# Side-chain swaps in a nanobody against UPF0237 protein CLMAG_52850

The nanobody covers a face of the bacterial UPF0237 protein CLMAG_52850 made mostly of beta strands, along with a loop between strands, part of a helix and the C-terminal tail. All structures here are computed, and each swap's effect is inferred from those predictions rather than measured.

Target: MKSFVTVLGNDKVGIIHEVTSVLSKNNVNILDINQTLLEGYFTMVMLVDLSKMEIDFTELKDKLESKANEIEVSIKIQRADIFNSMYKI

Starting binder: EVQLQESGGGLVQAGGSLRLSCAASGSDSILLQMGWYRQAPGKQREVVAVIDILGYAIYVDSVKGRFTISRDNAKNTVYLQMNSLKPEDTAVYYCNVRSSFAGGNEEWGKGTLVTVSS

The two are predicted to dock like this:
Amino acid sequence: MKSFVTVLGNDKVGIIHEVTSVLSKNNVNILDINQTLLEGYFTMVMLVDLSKMEIDFTELKDKLESKANEIEVSIKIQRADIFNSMYKI
Amino acid sequence: EVQLQESGGGLVQAGGSLRLSCAASGSDSILLQMGWYRQAPGKQREVVAVIDILGYAIYVDSVKGRFTISRDNAKNTVYLQMNSLKPEDTAVYYCNVRSSFAGGNEEWGKGTLVTVSS
Repeated sequence: MKSFVTVLGNDKVGIIHEVTSVLSKNNVNILDINQTLLEGYFTMVMLVDLSKMEIDFTELKDKLESKANEIEVSIKIQRADIFNSMYKI
Repeated sequence: EVQLQESGGGLVQAGGSLRLSCAASGSDSILLQMGWYRQAPGKQREVVAVIDILGYAIYVDSVKGRFTISRDNAKNTVYLQMNSLKPEDTAVYYCNVRSSFAGGNEEWGKGTLVTVSS
């Protein structure tokens, strides 16, 4: 099961570390990543694999939302299969 | 290769509204991010708003509350609703997309002029 994770917010030290720590602690593998700075705004999109995840999707979503609040960025996750008919993922 | 077609620019009085559209065609690639940038005469191009594949957006402070970015993933189209326009919003508005992870492609539109008269 694949999902998109997006991170948006003002750039600051440690965003990638904080987000990827939540993923790695829960056995979520990163398959691909695109990160860019847009005039001081941090943007990142990841494709992740949840197949070996030790928690359920709702719990992962809650952990990412808690981290987002802690570091004051937006972190969102959605299953990639909703996009299969449009993008052949 | 993605082709971008902007529309919706024009001349409007201060306080008025415009809606910009940008349709992306010619690619099977995932449009990870779409956005609007603007360039006023004599200034550098600046970000206005960016929207990710999940529909979440960032805005530059000067347009927050006045501009709304949205996207229609089925049509590969991004929109910018511009309300309460000010003369300082006068610029050429450019559409931008980022379409892939590895070797990611960035494409720019040709731009559409927005002129806000006082």

Numbering is sequential along each chain, not by an antibody scheme. Swaps are made in the binder, always on the parent, the best design so far, which changes only where noted.

## Arginine in place of Phe101

Phe101 in CDR3 lies against target Phe4 and the strand segments Asp32 to Asn34 and Val45 to Leu47. Arginine leaves the predicted hold far looser than the parent's. No reliable binding arrangement emerges, probably because this largely nonpolar patch cannot compensate for burying a charge.

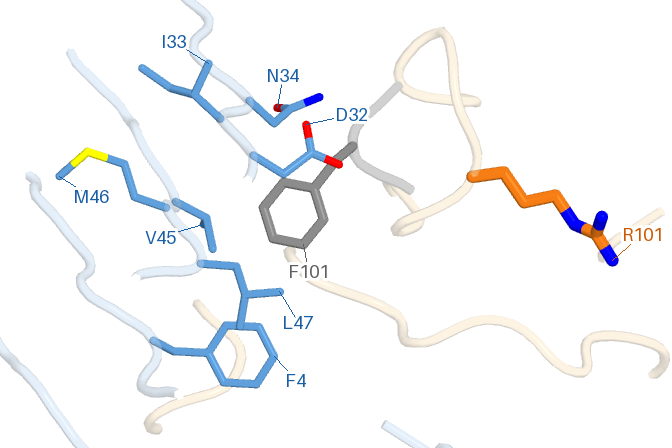
Arginine (orange) in place of Phe101 (gray), laid onto the parent's pose, with target residues (blue) including Phe4, Val45 and Leu47. Dashes in these pictures mark polar contacts in a single prediction; the text goes by what most predictions agree on, which may be fewer bonds.

## Serine in place of Ile53, aspartate in place of Leu54

Both CDR2 residues touch target Phe4 and Phe83, and Leu54 also reaches target Thr6, Lys76, Ile77 and Gln78. With serine and aspartate introduced, the predicted verdict is little change.

The binder shifts: Asp54 forms a salt bridge with target Lys76, Ser53 grazes target Gln78, and binder Ile30 loses its contacts. The bridge and new contacts from binder Leu32, Gln33 and Tyr37 may offset the lost nonpolar packing.

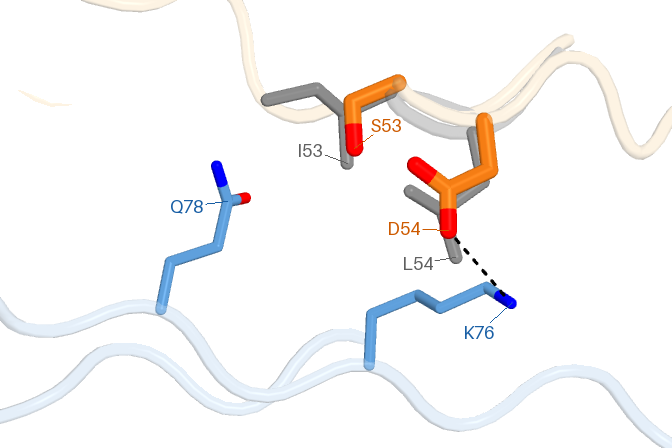
Serine and aspartate in place of Ile53 and Leu54, in the new pose beside target Lys76 and Gln78.

## Tyrosine in place of Asp52, leucine in place of Arg98

Here tyrosine replaces CDR2's Asp52, which hydrogen-bonds to target Thr6, and leucine replaces CDR3's Arg98, which rests on target Thr36. Predicted binding is greatly diminished, and the binder cannot be placed with confidence. Crowding by the ring or loss of the arginine could be responsible.

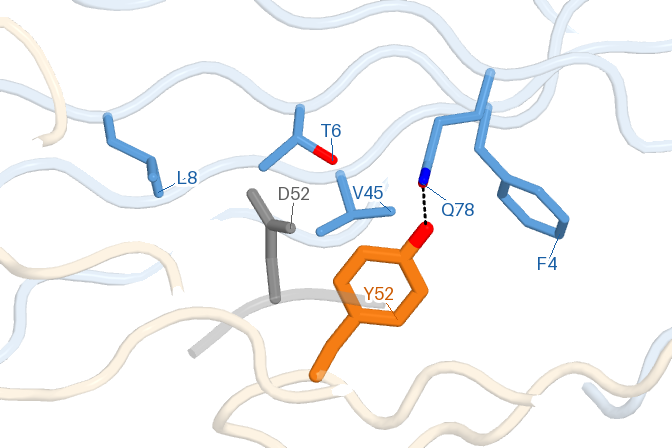
Tyrosine in place of Asp52, with target Thr6, Leu8 and Val45.

## Serine in place of Asp52, leucine in place of Arg98

The same residues, which meet target Thr6 and Thr36, become serine and leucine. This leaves the modelled hold far looser, with no dependable placement. Serine is too small to crowd anything, so suspicion falls on the shared leucine swap, though that is never tested alone.

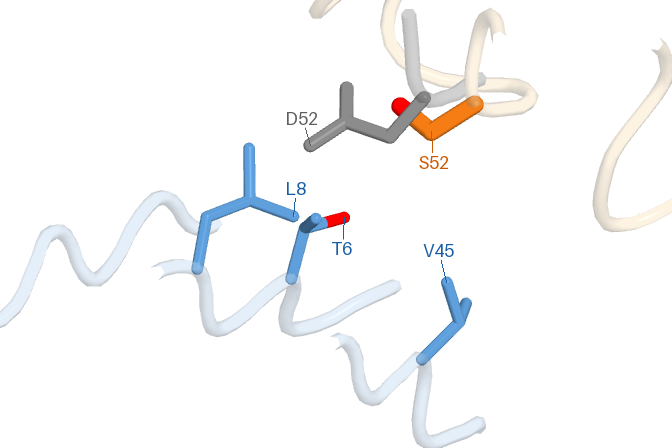
Serine in place of Asp52, with target Thr6, Leu8 and Val45.

## Arginine in place of Tyr56

Tyr56 in CDR2 leans on target Lys76. If arginine is introduced, binding is expected to stay about the same. The arginine keeps that contact, reaches target Leu8 and hydrogen-bonds to target Ser74. Bringing a positive charge near the lysine may cancel these gains.

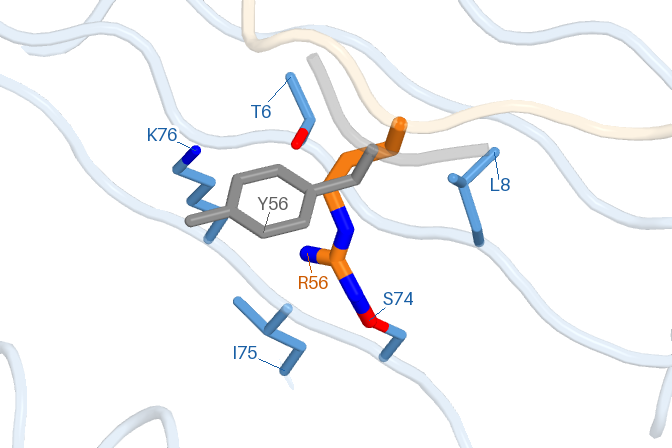
Arginine in place of Tyr56, with target Leu8, Ser74 and Lys76.

## Valine in place of Gln33, glycine in place of Tyr56

This design gives valine to CDR1's Gln33, a hydrogen-bond partner of target Thr43, and glycine to Tyr56, beside target Lys76. Predicted binding is greatly enhanced, and the design becomes the parent.

Val33 only brushes target Val45, and Gly56 only skims target Leu8, Ser74 and Lys76, so contacts do not explain the gain. Smaller residues may let the loops settle better, but neither swap can be credited alone.

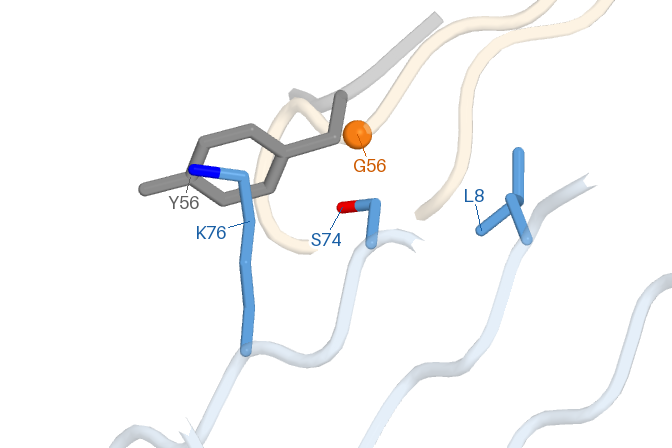
Glycine in place of Tyr56, with target Leu8, Ser74 and Lys76.

## Histidine in place of Leu54

Leu54 sits among target Phe4, Thr6, Phe83 and Lys76 to Gln78. Histidine leaves the computed hold far looser, and the binder's position becomes uncertain. A rigid, polar ring probably matches neither leucine's fit nor aspartate's ability to pair with the lysine.

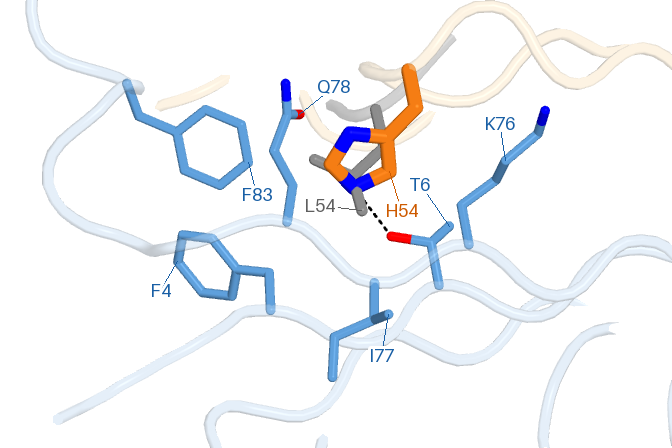
Histidine in place of Leu54, with target Phe4, Lys76 and Phe83.

## Proline in place of Gly103

Gly103 in CDR3 has no consistent contact with the target. With proline, the predicted verdict is improvement, and the swap is carried forward.

Proline also stays off the target, but binder Arg98 gains hydrogen bonds to target Asn34 and Thr43. Proline restricts the backbone, so it may hold the loop in a shape that presents the arginine well.

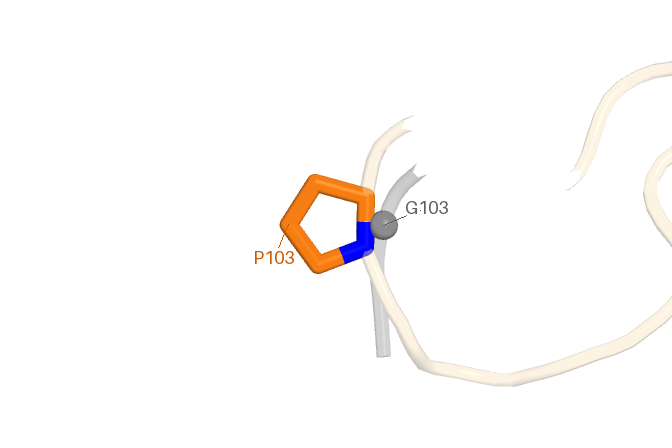
Proline in place of Gly103, with no target residue near enough to draw.

## Tyrosine in place of Leu32

Here tyrosine replaces Leu32, a CDR1 residue touching target Val45. Modelled binding drops sharply. The ring keeps that contact, but binder Arg98 loses both new hydrogen bonds, and binder Tyr59 loses a backbone hydrogen bond to target Tyr41. The added bulk probably disturbs how neighbouring segments sit.

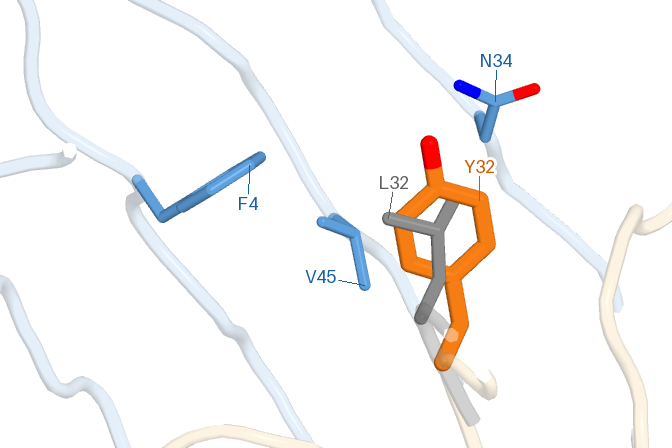
Tyrosine in place of Leu32, with target Phe4, Asn34 and Val45.

## Threonine in place of Asp52

Asp52 hydrogen-bonds to target Thr6 and, in this parent, also touches target Leu8. Threonine leaves the predicted hold much as it was. The bond and contacts survive, suggesting that a short polar side chain can serve without a negative charge.

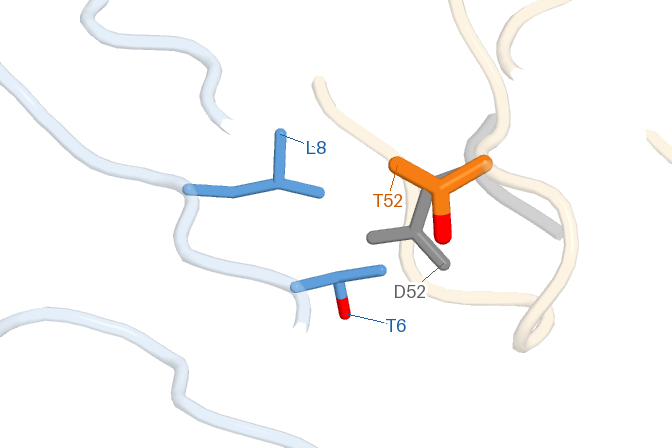
Threonine in place of Asp52, with target Thr6 and Leu8.

## Methionine in place of Phe101

Phe101 covers the target patch around Phe4, Val45 and Leu47. If methionine is introduced, severe impairment of binding is predicted. Methionine makes no lasting contact, and binder Arg98 loses its bonds to target Asn34 and Thr43. A flexible nonpolar chain apparently cannot stand in for the flat ring.

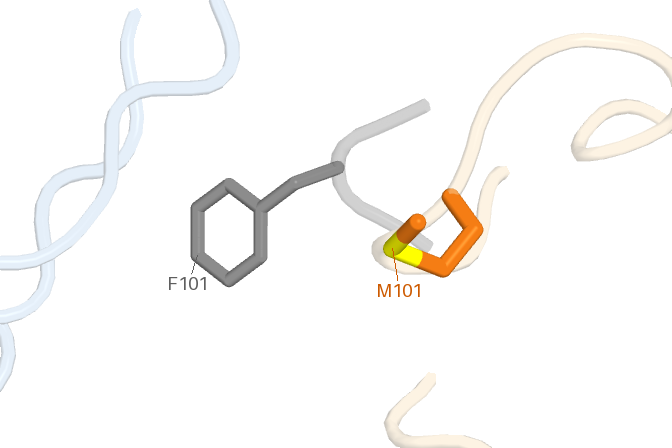
Methionine in place of Phe101, with the parent laid onto the new pose and no target residue near enough to draw.

## Tyrosine in place of Ser29

This design puts tyrosine at Ser29 in CDR1, which only grazes target Tyr87. Predicted binding is enhanced, making this the new parent.

The ring rests against target Tyr87, which also gains a backbone hydrogen bond with binder Leu31 and a contact with binder Ile53. Binder Ile30 releases target Ile89, but the aromatic pairing probably steadies the tail overall.

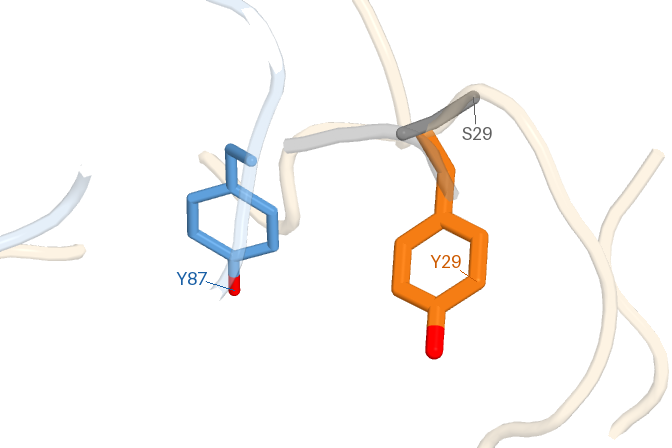
Tyrosine in place of Ser29, with target Tyr87.

## Tyrosine in place of Phe101

Tyrosine adds a hydroxyl to Phe101, whose ring spans the target strands bearing Phe4, Asn34 and Val45. It leaves the expected hold far looser. The new ring merely brushes target Asp32, Leu47 and Ile89, and binder Tyr29, Leu31 and Arg98 lose interactions. The site likely lacks room or a partner for the hydroxyl.

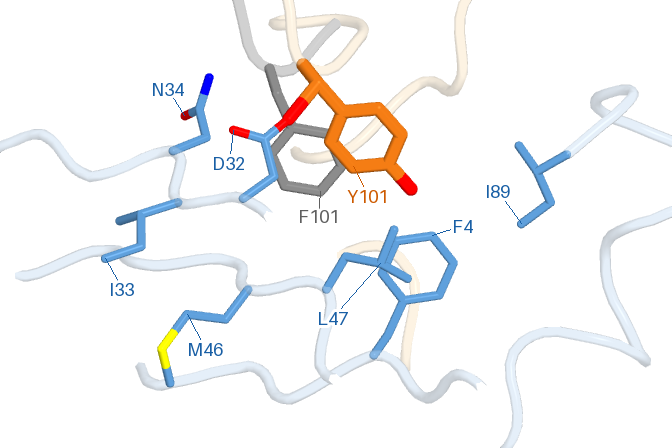
Tyrosine in place of Phe101, with target Phe4, Asp32, Leu47 and Ile89.

## Glutamine in place of Asp28, arginine in place of Tyr29

Asp28 lightly touches target Lys88, while Tyr29 lies on target Tyr87. With glutamine and arginine, the computed verdict is a large impairment.

Gln28 finds no stable contact, Arg29 scarcely meets target Tyr87, and binder Leu31 loses its backbone bond. Losing the ring may be the cause, as may a more positive loop near the lysine; the design does not separate them.

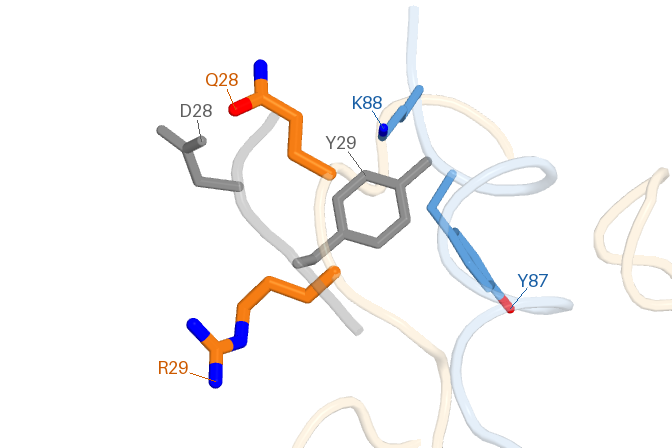
Glutamine and arginine in place of Asp28 and Tyr29, with target Tyr87 and Lys88.

## Methionine in place of Ile30

Here methionine replaces Ile30, another CDR1 neighbour of target Tyr87. Predicted binding is essentially unaffected. The contact persists, although binder Leu32 slips off target Asn34, so this position seems to accept more than one nonpolar shape.

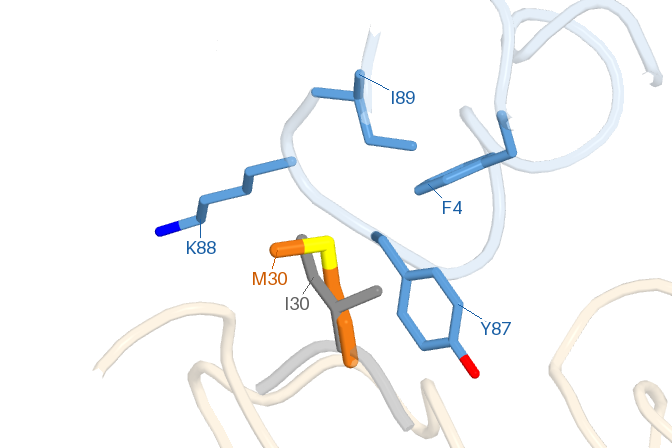
Methionine in place of Ile30, with target Phe4 and Tyr87 to Ile89.

## Phenylalanine in place of Leu54

Leu54 nestles between the target's strands and its helix residue Phe83. Phenylalanine leaves the modelled hold far looser, with no convincing placement. It is as nonpolar as leucine, so its size and shape are the likely problem.

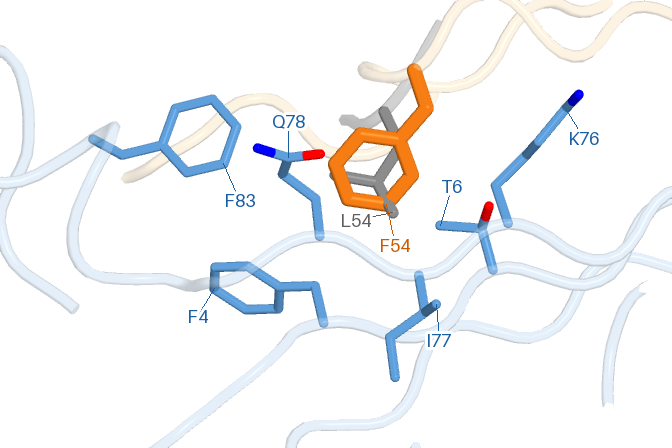
Phenylalanine in place of Leu54, with target Phe4, Gln78 and Phe83.

## Arginine in place of Asp52

Asp52 sits against target Thr6 and Leu8. If arginine is introduced, the prediction is much weaker binding, and no well-defined complex results. Since neutral threonine is tolerated, arginine's length or positive charge probably matters more than loss of the acid.

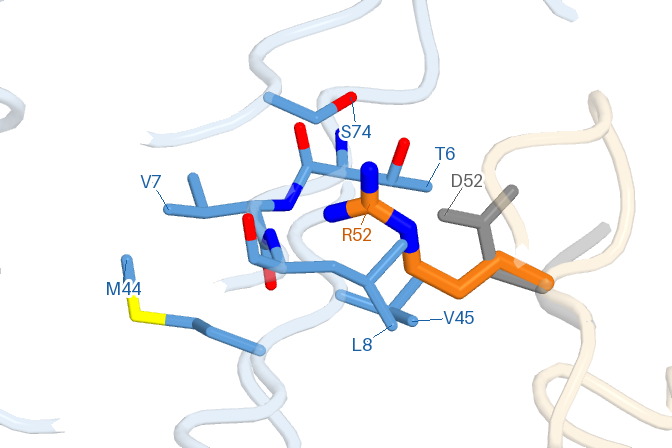
Arginine in place of Asp52, laid onto the parent's pose, with target Thr6, Leu8 and Val45.

## Tryptophan in place of Ile53

This design puts tryptophan at Ile53, which touches target Phe4, Phe83 and Tyr87. Computed binding is greatly diminished.

The binder shifts, and the ring meets target Thr6 and Val45 as well as both phenylalanines. Target Tyr87 loses its contacts with this position and with binder Tyr29, and its bond with binder Leu31. The large ring seems to lever CDR1 off the tail.

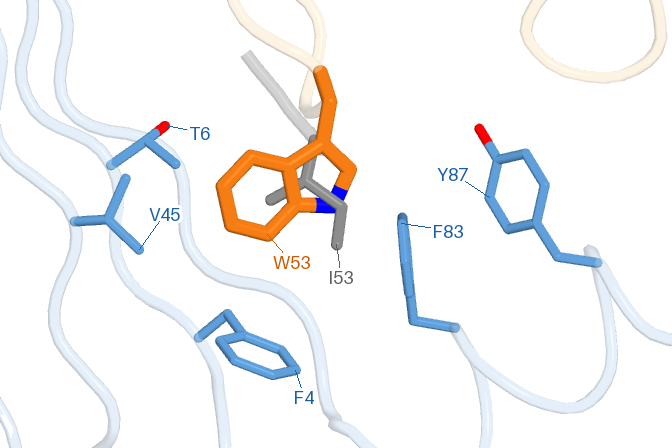
Tryptophan in place of Ile53, with target Phe4, Phe83 and Tyr87.

## Lysine in place of Leu54

Leu54's site includes target Phe4, Phe83 and Lys76. Lysine leaves the predicted hold far looser. The binder adopts a different pose, with Lys54 hydrogen-bonded to the backbone of target Leu37. Unlike aspartate, it is probably repelled by target Lys76, and it suits the aromatic surroundings less well than leucine.

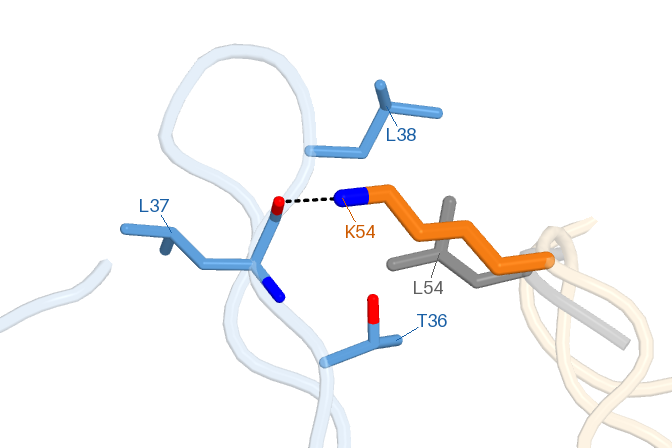
Lysine in place of Leu54, with the parent laid onto the new pose beside target Thr36, Leu37 and Leu38.

## The resulting binder and what the target favors

The best design carries tyrosine in place of Ser29, valine in place of Gln33, glycine in place of Tyr56 and proline in place of Gly103. It is predicted to bind far better than the start, with a confidently modelled interface.

Final binder: EVQLQESGGGLVQAGGSLRLSCAASGSDYILLVMGWYRQAPGKQREVVAVIDILGGAIYVDSVKGRFTISRDNAKNTVYLQMNSLKPEDTAVYYCNVRSSFAPGNEEWGKGTLVTVSS

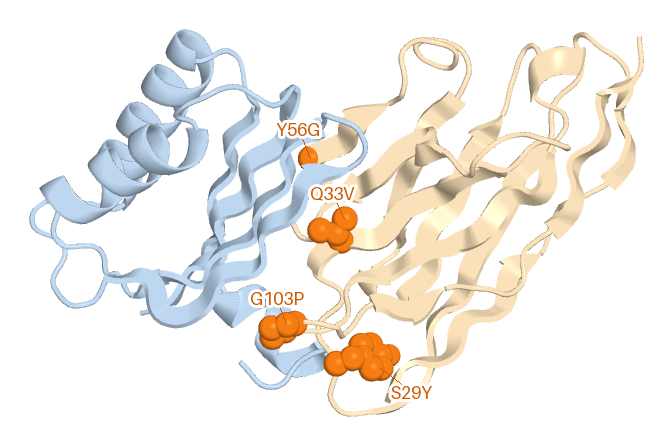
The final complex, with the target pale blue, the binder pale orange and side chains changed from the start as orange spheres.

The predictions favor two closely fitted nonpolar anchors on the binder. One is Phe101, on the target strands around Val45, where arginine, methionine and even tyrosine all fare far worse. The other is Ile53 with Leu54, against target Phe4 and Phe83. Branched aliphatic side chains suit this pair, and serine with aspartate only breaks even, in a shifted pose.

Around the anchors, they favor tyrosine at binder position 29 and a nonpolar residue at 30 against target Tyr87, and aspartate or threonine at 52 for target Thr6. They also favor binder Arg98 bonding to target Asn34 and Thr43, apparently helped by Pro103, and the small binder residues Val33 and Gly56 taken together.

They argue against rings at binder positions 32, 53 and 54 and positive charge at 52, 54 and 101. On this face, added bulk is predicted to help at the target's tail, while the anchor sites favor a close fit.